Biochemist: The target is a flowering-plant choline-phosphate cytidylyltransferase: MANAKLNNNSCANSSSNTASSPPEDRPVRVYADGIYDLFHFGHARSLEQAKISFPNTYLLVGCCNDEVTHKYKGKTVMTEAERYESLRHCKWVDEVIPDAPWVMTQEFLDKHKIDFVAHDSLPYADASGAGNDVYEFVKSIGKFKETKRTEGISTSDIIMRIVKDYNQYVLRNLDRGYSRKDLGVSYVKA

The starting design is an 85-residue minibinder: DDRDVLEDAFRDFTRLLEEAASRPDEAVKLKQTGTYIRNGRETKLTFEVEKEKTENGSRYEYIARIFLDGDEIREIDFDLYDDDR

Predicted structure:
């Protein structure tokens, strides 16, 4: 197990010796993965960090499909096709891998010739039962590149903002005397 | 002054949503009622927010509702989670 072969220098505190050396004679293949629902500038900035992590980087981005995401995380606002397409229009992304696996394996890394995996360093809980951190395998083999989250933006923040603004809109339109037909919402319920 | 009540109603609903999101509890049910008065006519506005953590612990499921004089006029279902993976 890769976890059992974690850095043999842990007692010596020389953890930098466990990092893999990037290739020098070809682009470094860096992989970032995620859901990328309601693609926003926080997503784009994390992908920028992955793209500039080496002077010559080929950035592959895996995006989980709807079935896997619903099973292990939850319902998305955008469909998988919309999420893949959003990534294709991001200037940092060289290749989109649809149907990305929830937990990466050595086989997946070998198939796509991935040299490094980029993500923030916080443990991401794994509802599939593979462990406490879906990125632990990659960290254990010295192929993890840390990115930093952008504060003040997230898909959940955007959803909450929309919910709040919708309620303000509803209240203001009740005061202005708009017909409920004009709002396009539930005369069936009112 | 009916503008002030409308603004207070909006702030109450916003506060209710934020309170539900800030609580550590795995299940939360909050309710707030206010009265909107225009030209001597009263309208009761009731806001409800429920959240519940899913069994696998991956997200919180939210339901936000608005009632007008006891009739549900809006229901918004959404999920929130704490990362952008």
């Amino acid at each position: 197990m890769a976890n059992a072969k974690l850095n043999n220098n842990s007692c010596a505190n020389s953890s930098s010796n466990t990092a893999s050396s990037p290739p020098e004679d070809r682009p470094v293949r860096v992989y970032a993965d995620g859901i990328y629902d309601l693609f926003h500038f926080g997503h784009a900035r994390s992908l920028e960090q992955a793209k500039i992590s080496f002077p010559n980087t080929y950035l592959l981005v895996g995006c989980c499909n709807d079935e896997v995401t619903h099973k292990y995380k939850g319902k998305t606002v955008m469909t998988e096709a919309e999420r893949y397409e959003s990534l294709r229009h991001c200037k940092w992304v060289d290749e989109v891998i649809p149907d990305a696996p929830w937990v990466m394996t050595q086989e997946f890394l070998d198939k796509h010739k991935i040299d490094f995996v980029a993500h923030d360093s916080l443990p991401y809980a794994d509802a599939s039962g593979a462990g406490n951190d879906v990125y632990e395998f990659v960290k254990s083999i010295g192929k993890f590149k840390e990115t930093k989250r952008t504060e003040g933006i997230s898909t959940s923040d955007i959803i909450m903002r929309i919910v709040k603004d919708y309620n303000q809109y509803v209240l203001r339109n009740l005061d202005r005397g708009y017909s409920r037909k004009d709002l396009g919402v539930s005369y069936v319920k009112a | 002054d009916d503008r002030d009540v409308l603004e207070d109603a909006f702030r109450d609903f916003t506060r209710l949503l934020e309170e539900a999101a800030s609580r550590p509890d795995e299940a939360v049910k909050l309710k707030q009622t206010g009265t909107y008065i225009r030209n001597g006519r009263e309208t009761k506005l009731t806001f409800e927010v429920e959240k519940e953590k899913t069994e696998n612990g991956s997200r919180y499921e939210y339901i936000a509702r608005i009632f007008l004089d006891g009739d549900e006029i809006r229901e918004i279902d959404f999920d929130l989670y704490d990362d952008d993976r």

How does it sit?

Structural biologist: Its first helix and fourth strand lie along the target's helical stretch from Ser156 to Asp175, while its tail reaches target Asp33 and Trp102. All structures and binding effects here are predictions, not experimental findings.

Biochemist: Would Leu80Ser/Arg85Thr make the binder better?

Structural biologist: Probably not; it looks far worse. Leu80, on strand four, rests against target Ser156 and Ile159, and the tail's Arg85 forms a salt bridge with target Asp33. The variant has no reliable placement, perhaps from losing nonpolar bulk, charge or both.

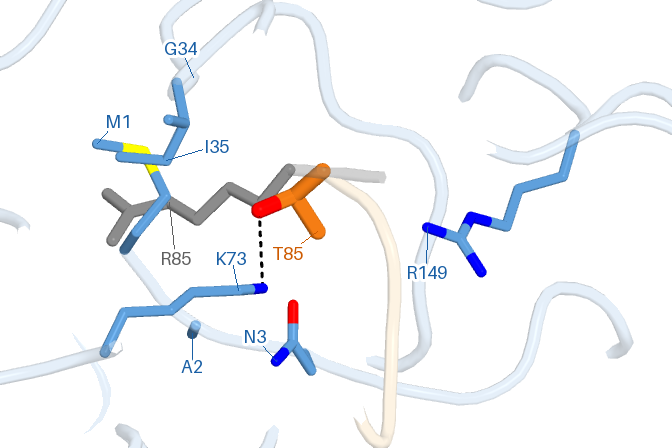
Arg85Thr, with the old side chain gray, the new one orange, and target residues including Gly34 and Ile35 blue. Dashes in these pictures mark polar contacts in a single prediction; only those that persist from model to model count as bonds in the text.

Biochemist: How would you categorise Arg74Gly/Ile76Leu?

Structural biologist: Affinity-neutral, by prediction, so it isn't kept. On strand four, glycine gives up arginine's hydrogen bond and packing with target Tyr166. Leucine still meets that ring and adds target Val163 as the binder shifts, which may compensate.

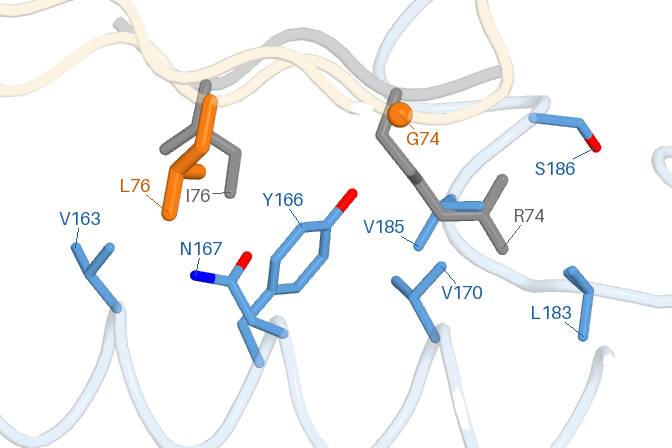
Arg74Gly/Ile76Leu with target Val163, Tyr166 and Val170.

Biochemist: Is Arg74Phe/Ile76Gly likely to hurt the interaction?

Structural biologist: Yes, it likely does. Both original residues lean on target Tyr166, and without them the docking is uncertain. Since position 74 tolerates glycine alongside Leu76, I suspect the missing side chain at 76, though phenylalanine may also fit badly.

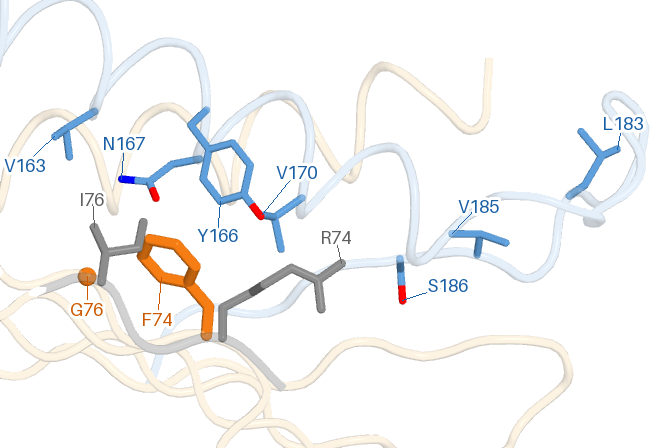
Arg74Phe/Ile76Gly with target Val163, Tyr166 and Val170.

Biochemist: Does Phe78Asn/Asp83Glu bind more tightly than the parent sequence, our best so far?

Structural biologist: No, it is predicted to bind far less tightly. Phe78, on strand four, covers target Ile159 and Val163, while the tail's Asp83 pairs with target Lys73. No convincing complex emerges. Glutamate preserves the charge, so polar asparagine facing a nonpolar patch seems the likelier problem.

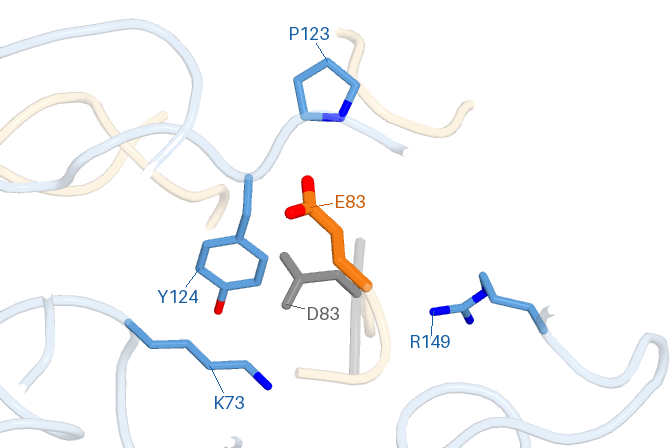
Asp83Glu with target Lys73 and Tyr124.

Biochemist: Is Thr14Asn/Asn56Ala worth pursuing?

Structural biologist: Yes, it is predicted to bind better and becomes the parent sequence. In the first helix, Asn14 meets target Lys164 as threonine does, and loop position 56 only grazes the target either way. The binder shifts, bringing its Arg38 against target Tyr178 and its Asn39 into a hydrogen bond with target Asp182, so the benefit may be indirect.

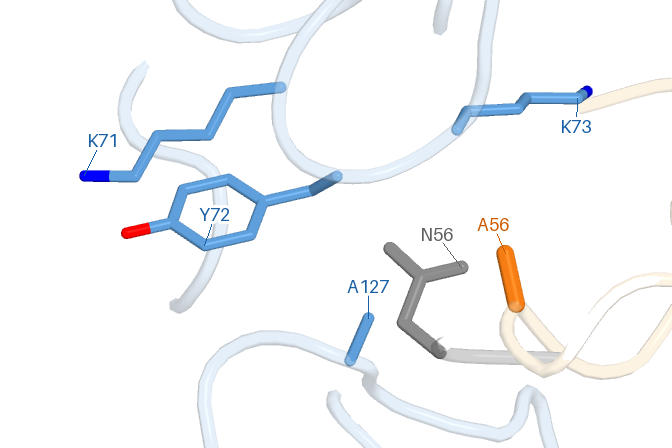
Asn56Ala with target Lys71, Tyr72 and Lys73.

Biochemist: What does Tyr36Gly/Phe78Pro do to the interaction?

Structural biologist: It should loosen it greatly. Tyr36, on strand one, hydrogen-bonds to target Asp175 and touches target Tyr178 and Val185. This step removes both that ring and Phe78's, leaving no dependable binding mode. Glycine and proline may also destabilise their strands.

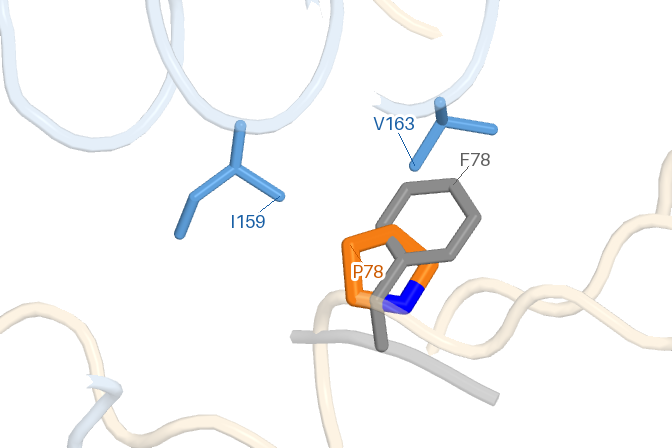
Phe78Pro, overlaid on the parent sequence's pose, with target Ile159 and Val163.

Biochemist: Would Asp2Ser/Tyr36Phe improve the binder?

Structural biologist: Probably not; it looks unchanged. Serine removes a negative charge in the first helix near target Asp175. Phenylalanine still touches target Tyr178 but cannot hydrogen-bond to Asp175. The relieved repulsion and lost bond may cancel.

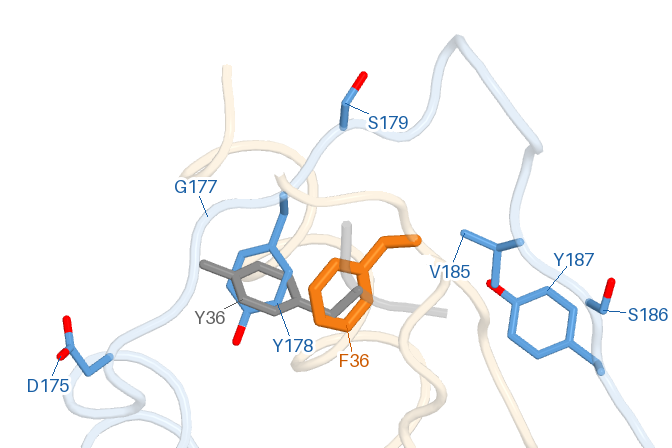
Tyr36Phe with target Asp175, Tyr178 and Val185.

Biochemist: Is Phe78Leu/Tyr81Glu affinity-enhancing, affinity-reducing or affinity-neutral?

Structural biologist: Strongly affinity-reducing, in the prediction. Tyr81, on strand four, lies against target Lys73 and Gly74. Glutamate could in principle pair with that lysine, but the variant finds no clear seat. Losing either aromatic ring could be responsible.

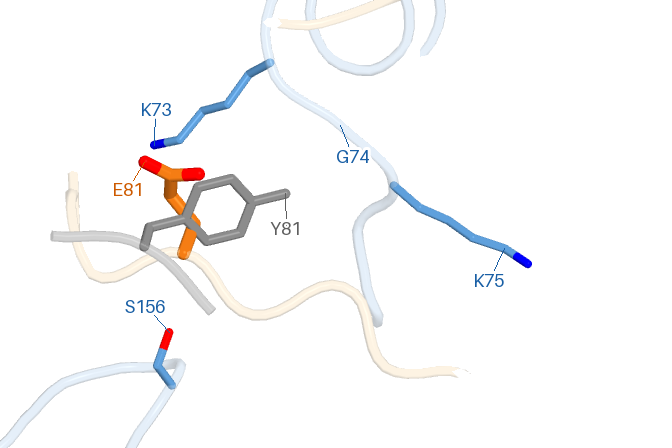
Tyr81Glu with target Lys73, Gly74, Lys75 and Ser156.

Biochemist: Is Ile37Phe/Asp84Glu likely to harm binding?

Structural biologist: No, it probably stays the same, and so does the parent sequence. In the tail, Glu84 preserves aspartate's hydrogen bonds to target His40 and Thr155 and also reaches target Arg149. On strand one, position 37 loses a backbone hydrogen bond to target Ser186, possibly offsetting any gain.

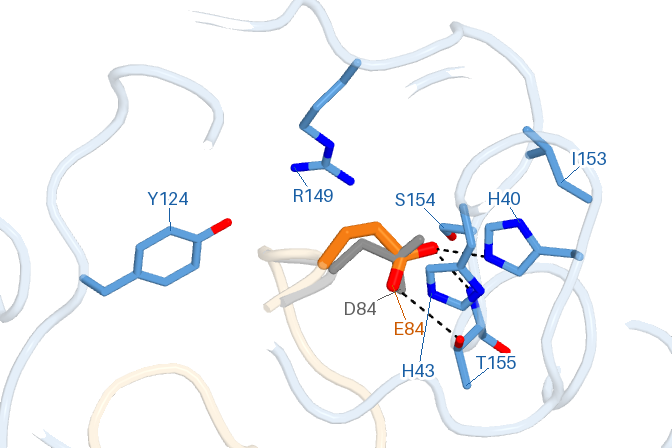
Asp84Glu with target His40, Arg149 and Thr155.

Biochemist: Does Glu18Asp/Arg74Ala bind more tightly than the parent sequence?

Structural biologist: Yes, it is expected to, and both mutations carry forward. In the first helix, Asp18 keeps the salt bridge to target Lys164. Ala74 trades target Tyr166 for Val170 and Val185, and the binder resettles with its Ile66 also against Val170. A small nonpolar side chain may suit those valines, though neither mutation is tested alone.

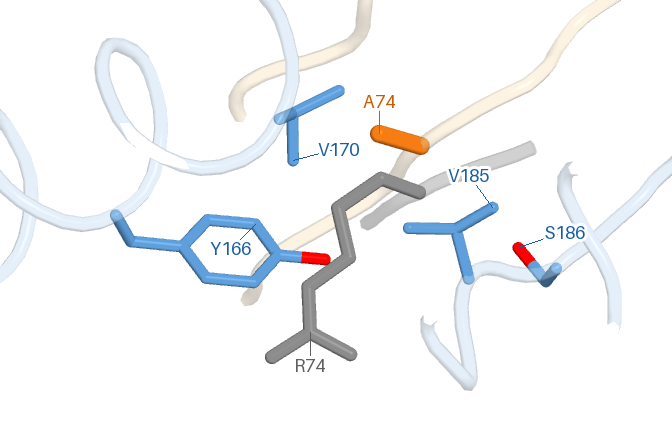
Arg74Ala with target Tyr166, Val170 and Val185.

Biochemist: Is Phe78Leu/Asp79Pro worth pursuing for binding?

Structural biologist: No, its predicted binding is far worse. Asp79 only brushes target Ile159, but proline there could distort strand four, while leucine offers less surface than Phe78. The placement is too uncertain to separate these explanations.

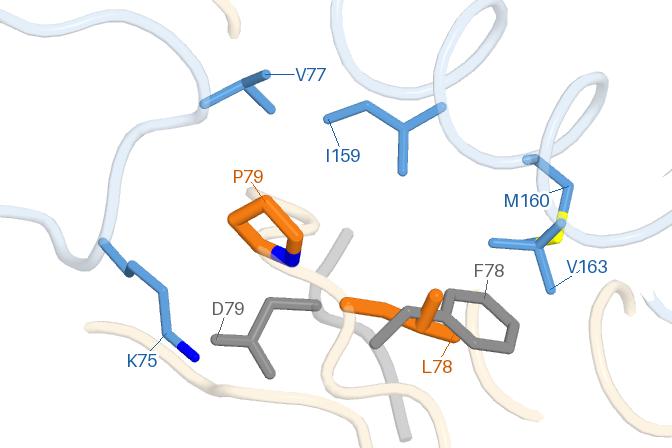
Phe78Leu/Asp79Pro with target Ile159, Met160 and Val163.

Biochemist: Say what Leu17Glu/Asp84His does to the interaction.

Structural biologist: It loosens the modelled interaction greatly. In the first helix, Glu17 retains leucine's contacts with target Met160 and Lys164 and adds a hydrogen bond to target Asn167, but placing charge against methionine may be costly. His84 bonds to target Arg149 instead of His40 and Thr155. The binder also shifts, taking its Leu80 off target Ile159.

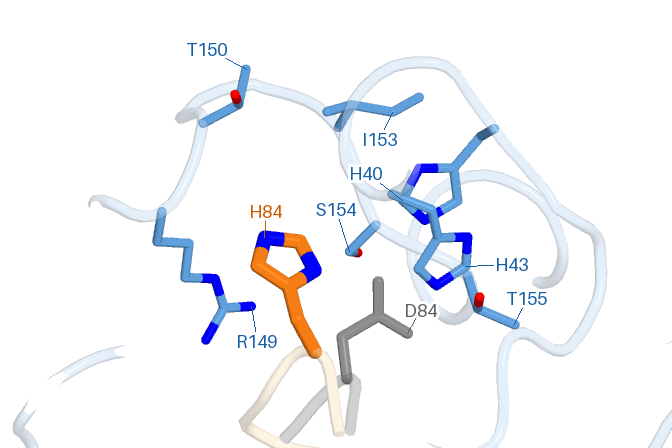
Asp84His with target His40, Arg149 and Thr155.

Biochemist: Would Ser22Glu/Asp71Glu make the binder better?

Structural biologist: Probably not; it looks unchanged. Neither position 22 in the first helix nor 71 on strand four makes lasting contact with the target, before or after, which plausibly explains it.

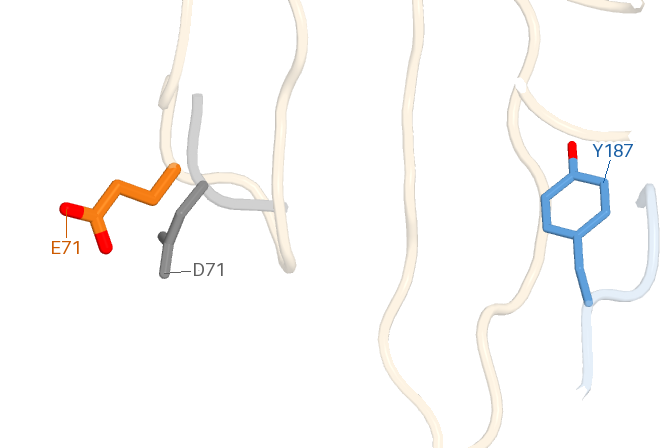
Asp71Glu with target Tyr187.

Biochemist: Categorise Ala9Lys/Leu80Val by its effect on affinity.

Structural biologist: Affinity-reducing, as computed. Val80 still touches target Ser156 but loses Ile159, suggesting that leucine's reach matters. In the first helix, Ala9 skims target Leu171, whereas lysine finds no stable partner. Binder Arg38 also loses its salt bridge to target Asp175, so the cost may be shared.

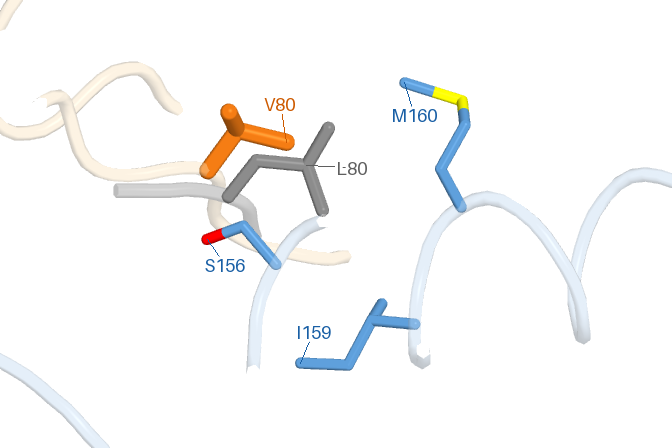
Leu80Val with target Ser156, Ile159 and Met160.

Biochemist: Is Asp71Glu/Phe78Met likely to hurt?

Structural biologist: Yes, probably severely. No trustworthy arrangement emerges. Asp71Glu appears harmless alongside Ser22Glu, which points to Phe78Met. Methionine is nonpolar, but its flexible chain may be a poor substitute for a flat ring over target Ile159 and Val163.

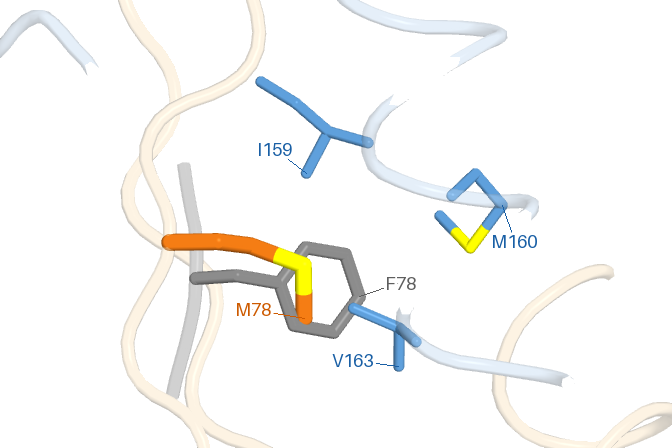
Phe78Met with target Ile159, Met160 and Val163.

Biochemist: Does Arg59Gly/Asp79Thr bind more tightly than the parent sequence?

Structural biologist: Yes, the prediction is tighter, and this step is kept. Glycine on strand three removes an arginine that grazes target Lys73, perhaps easing repulsion. Thr79 lightly touches target Lys75 as well as Ile159, and threonine generally suits strands better than aspartate. Binder Phe47 replaces Phe13 against target Leu171, but the contacts alone don't clearly explain the gain.

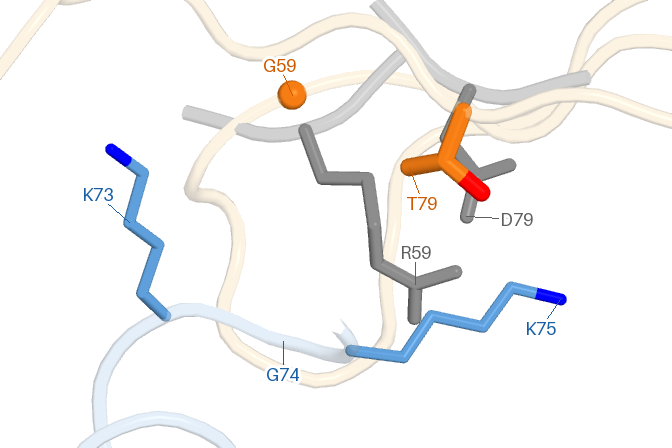
Arg59Gly/Asp79Thr with target Lys73, Gly74 and Lys75.

Biochemist: Which design comes out best overall?

Structural biologist: The one carrying Thr14Asn/Glu18Asp/Asn56Ala/Arg59Gly/Arg74Ala/Asp79Thr, predicted to bind far better than the start through a confidently modelled interface: DDRDVLEDAFRDFNRLLDEAASRPDEAVKLKQTGTYIRNGRETKLTFEVEKEKTEAGSGYEYIARIFLDGDEIAEIDFTLYDDDR

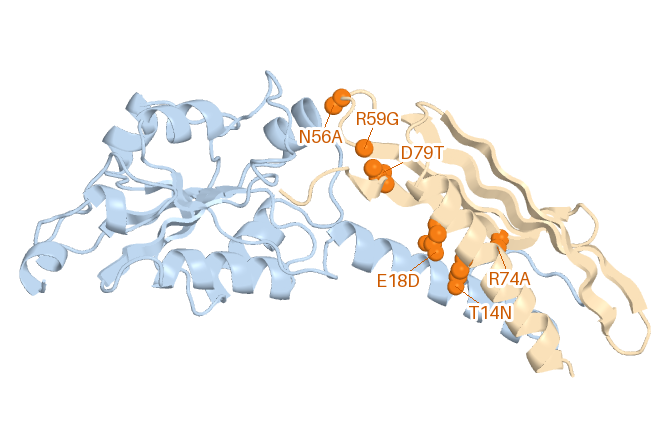
The final complex, with the target pale blue, the binder pale orange, and side chains that differ from the start as orange spheres.

Biochemist: So what does this target want from a binder?

Structural biologist: The predictions favor a nonpolar face on strand four: phenylalanine at 78 over target Ile159 and Val163, leucine at 80, isoleucine or leucine at 76, and a small alanine at 74 against target Val170. In the first helix, they favor leucine at 17 beside target Met160 and an acid at 18 for target Lys164.

Around that core, the best design keeps Arg38 paired with target Asp175, Tyr81 and Asp83 at target Lys73, an acid at 84 for target His40 and Thr155, and Arg85 for target Asp33.

Because the mutations come in pairs, these individual preferences are inferences. The clearest warning is against replacing Phe78, since every variant lacking it fares far worse. The predictions also discourage shortening Leu80, stripping the side chain from 76, putting proline in strand four, and combining a charge at 17 with loss of the acid at 84.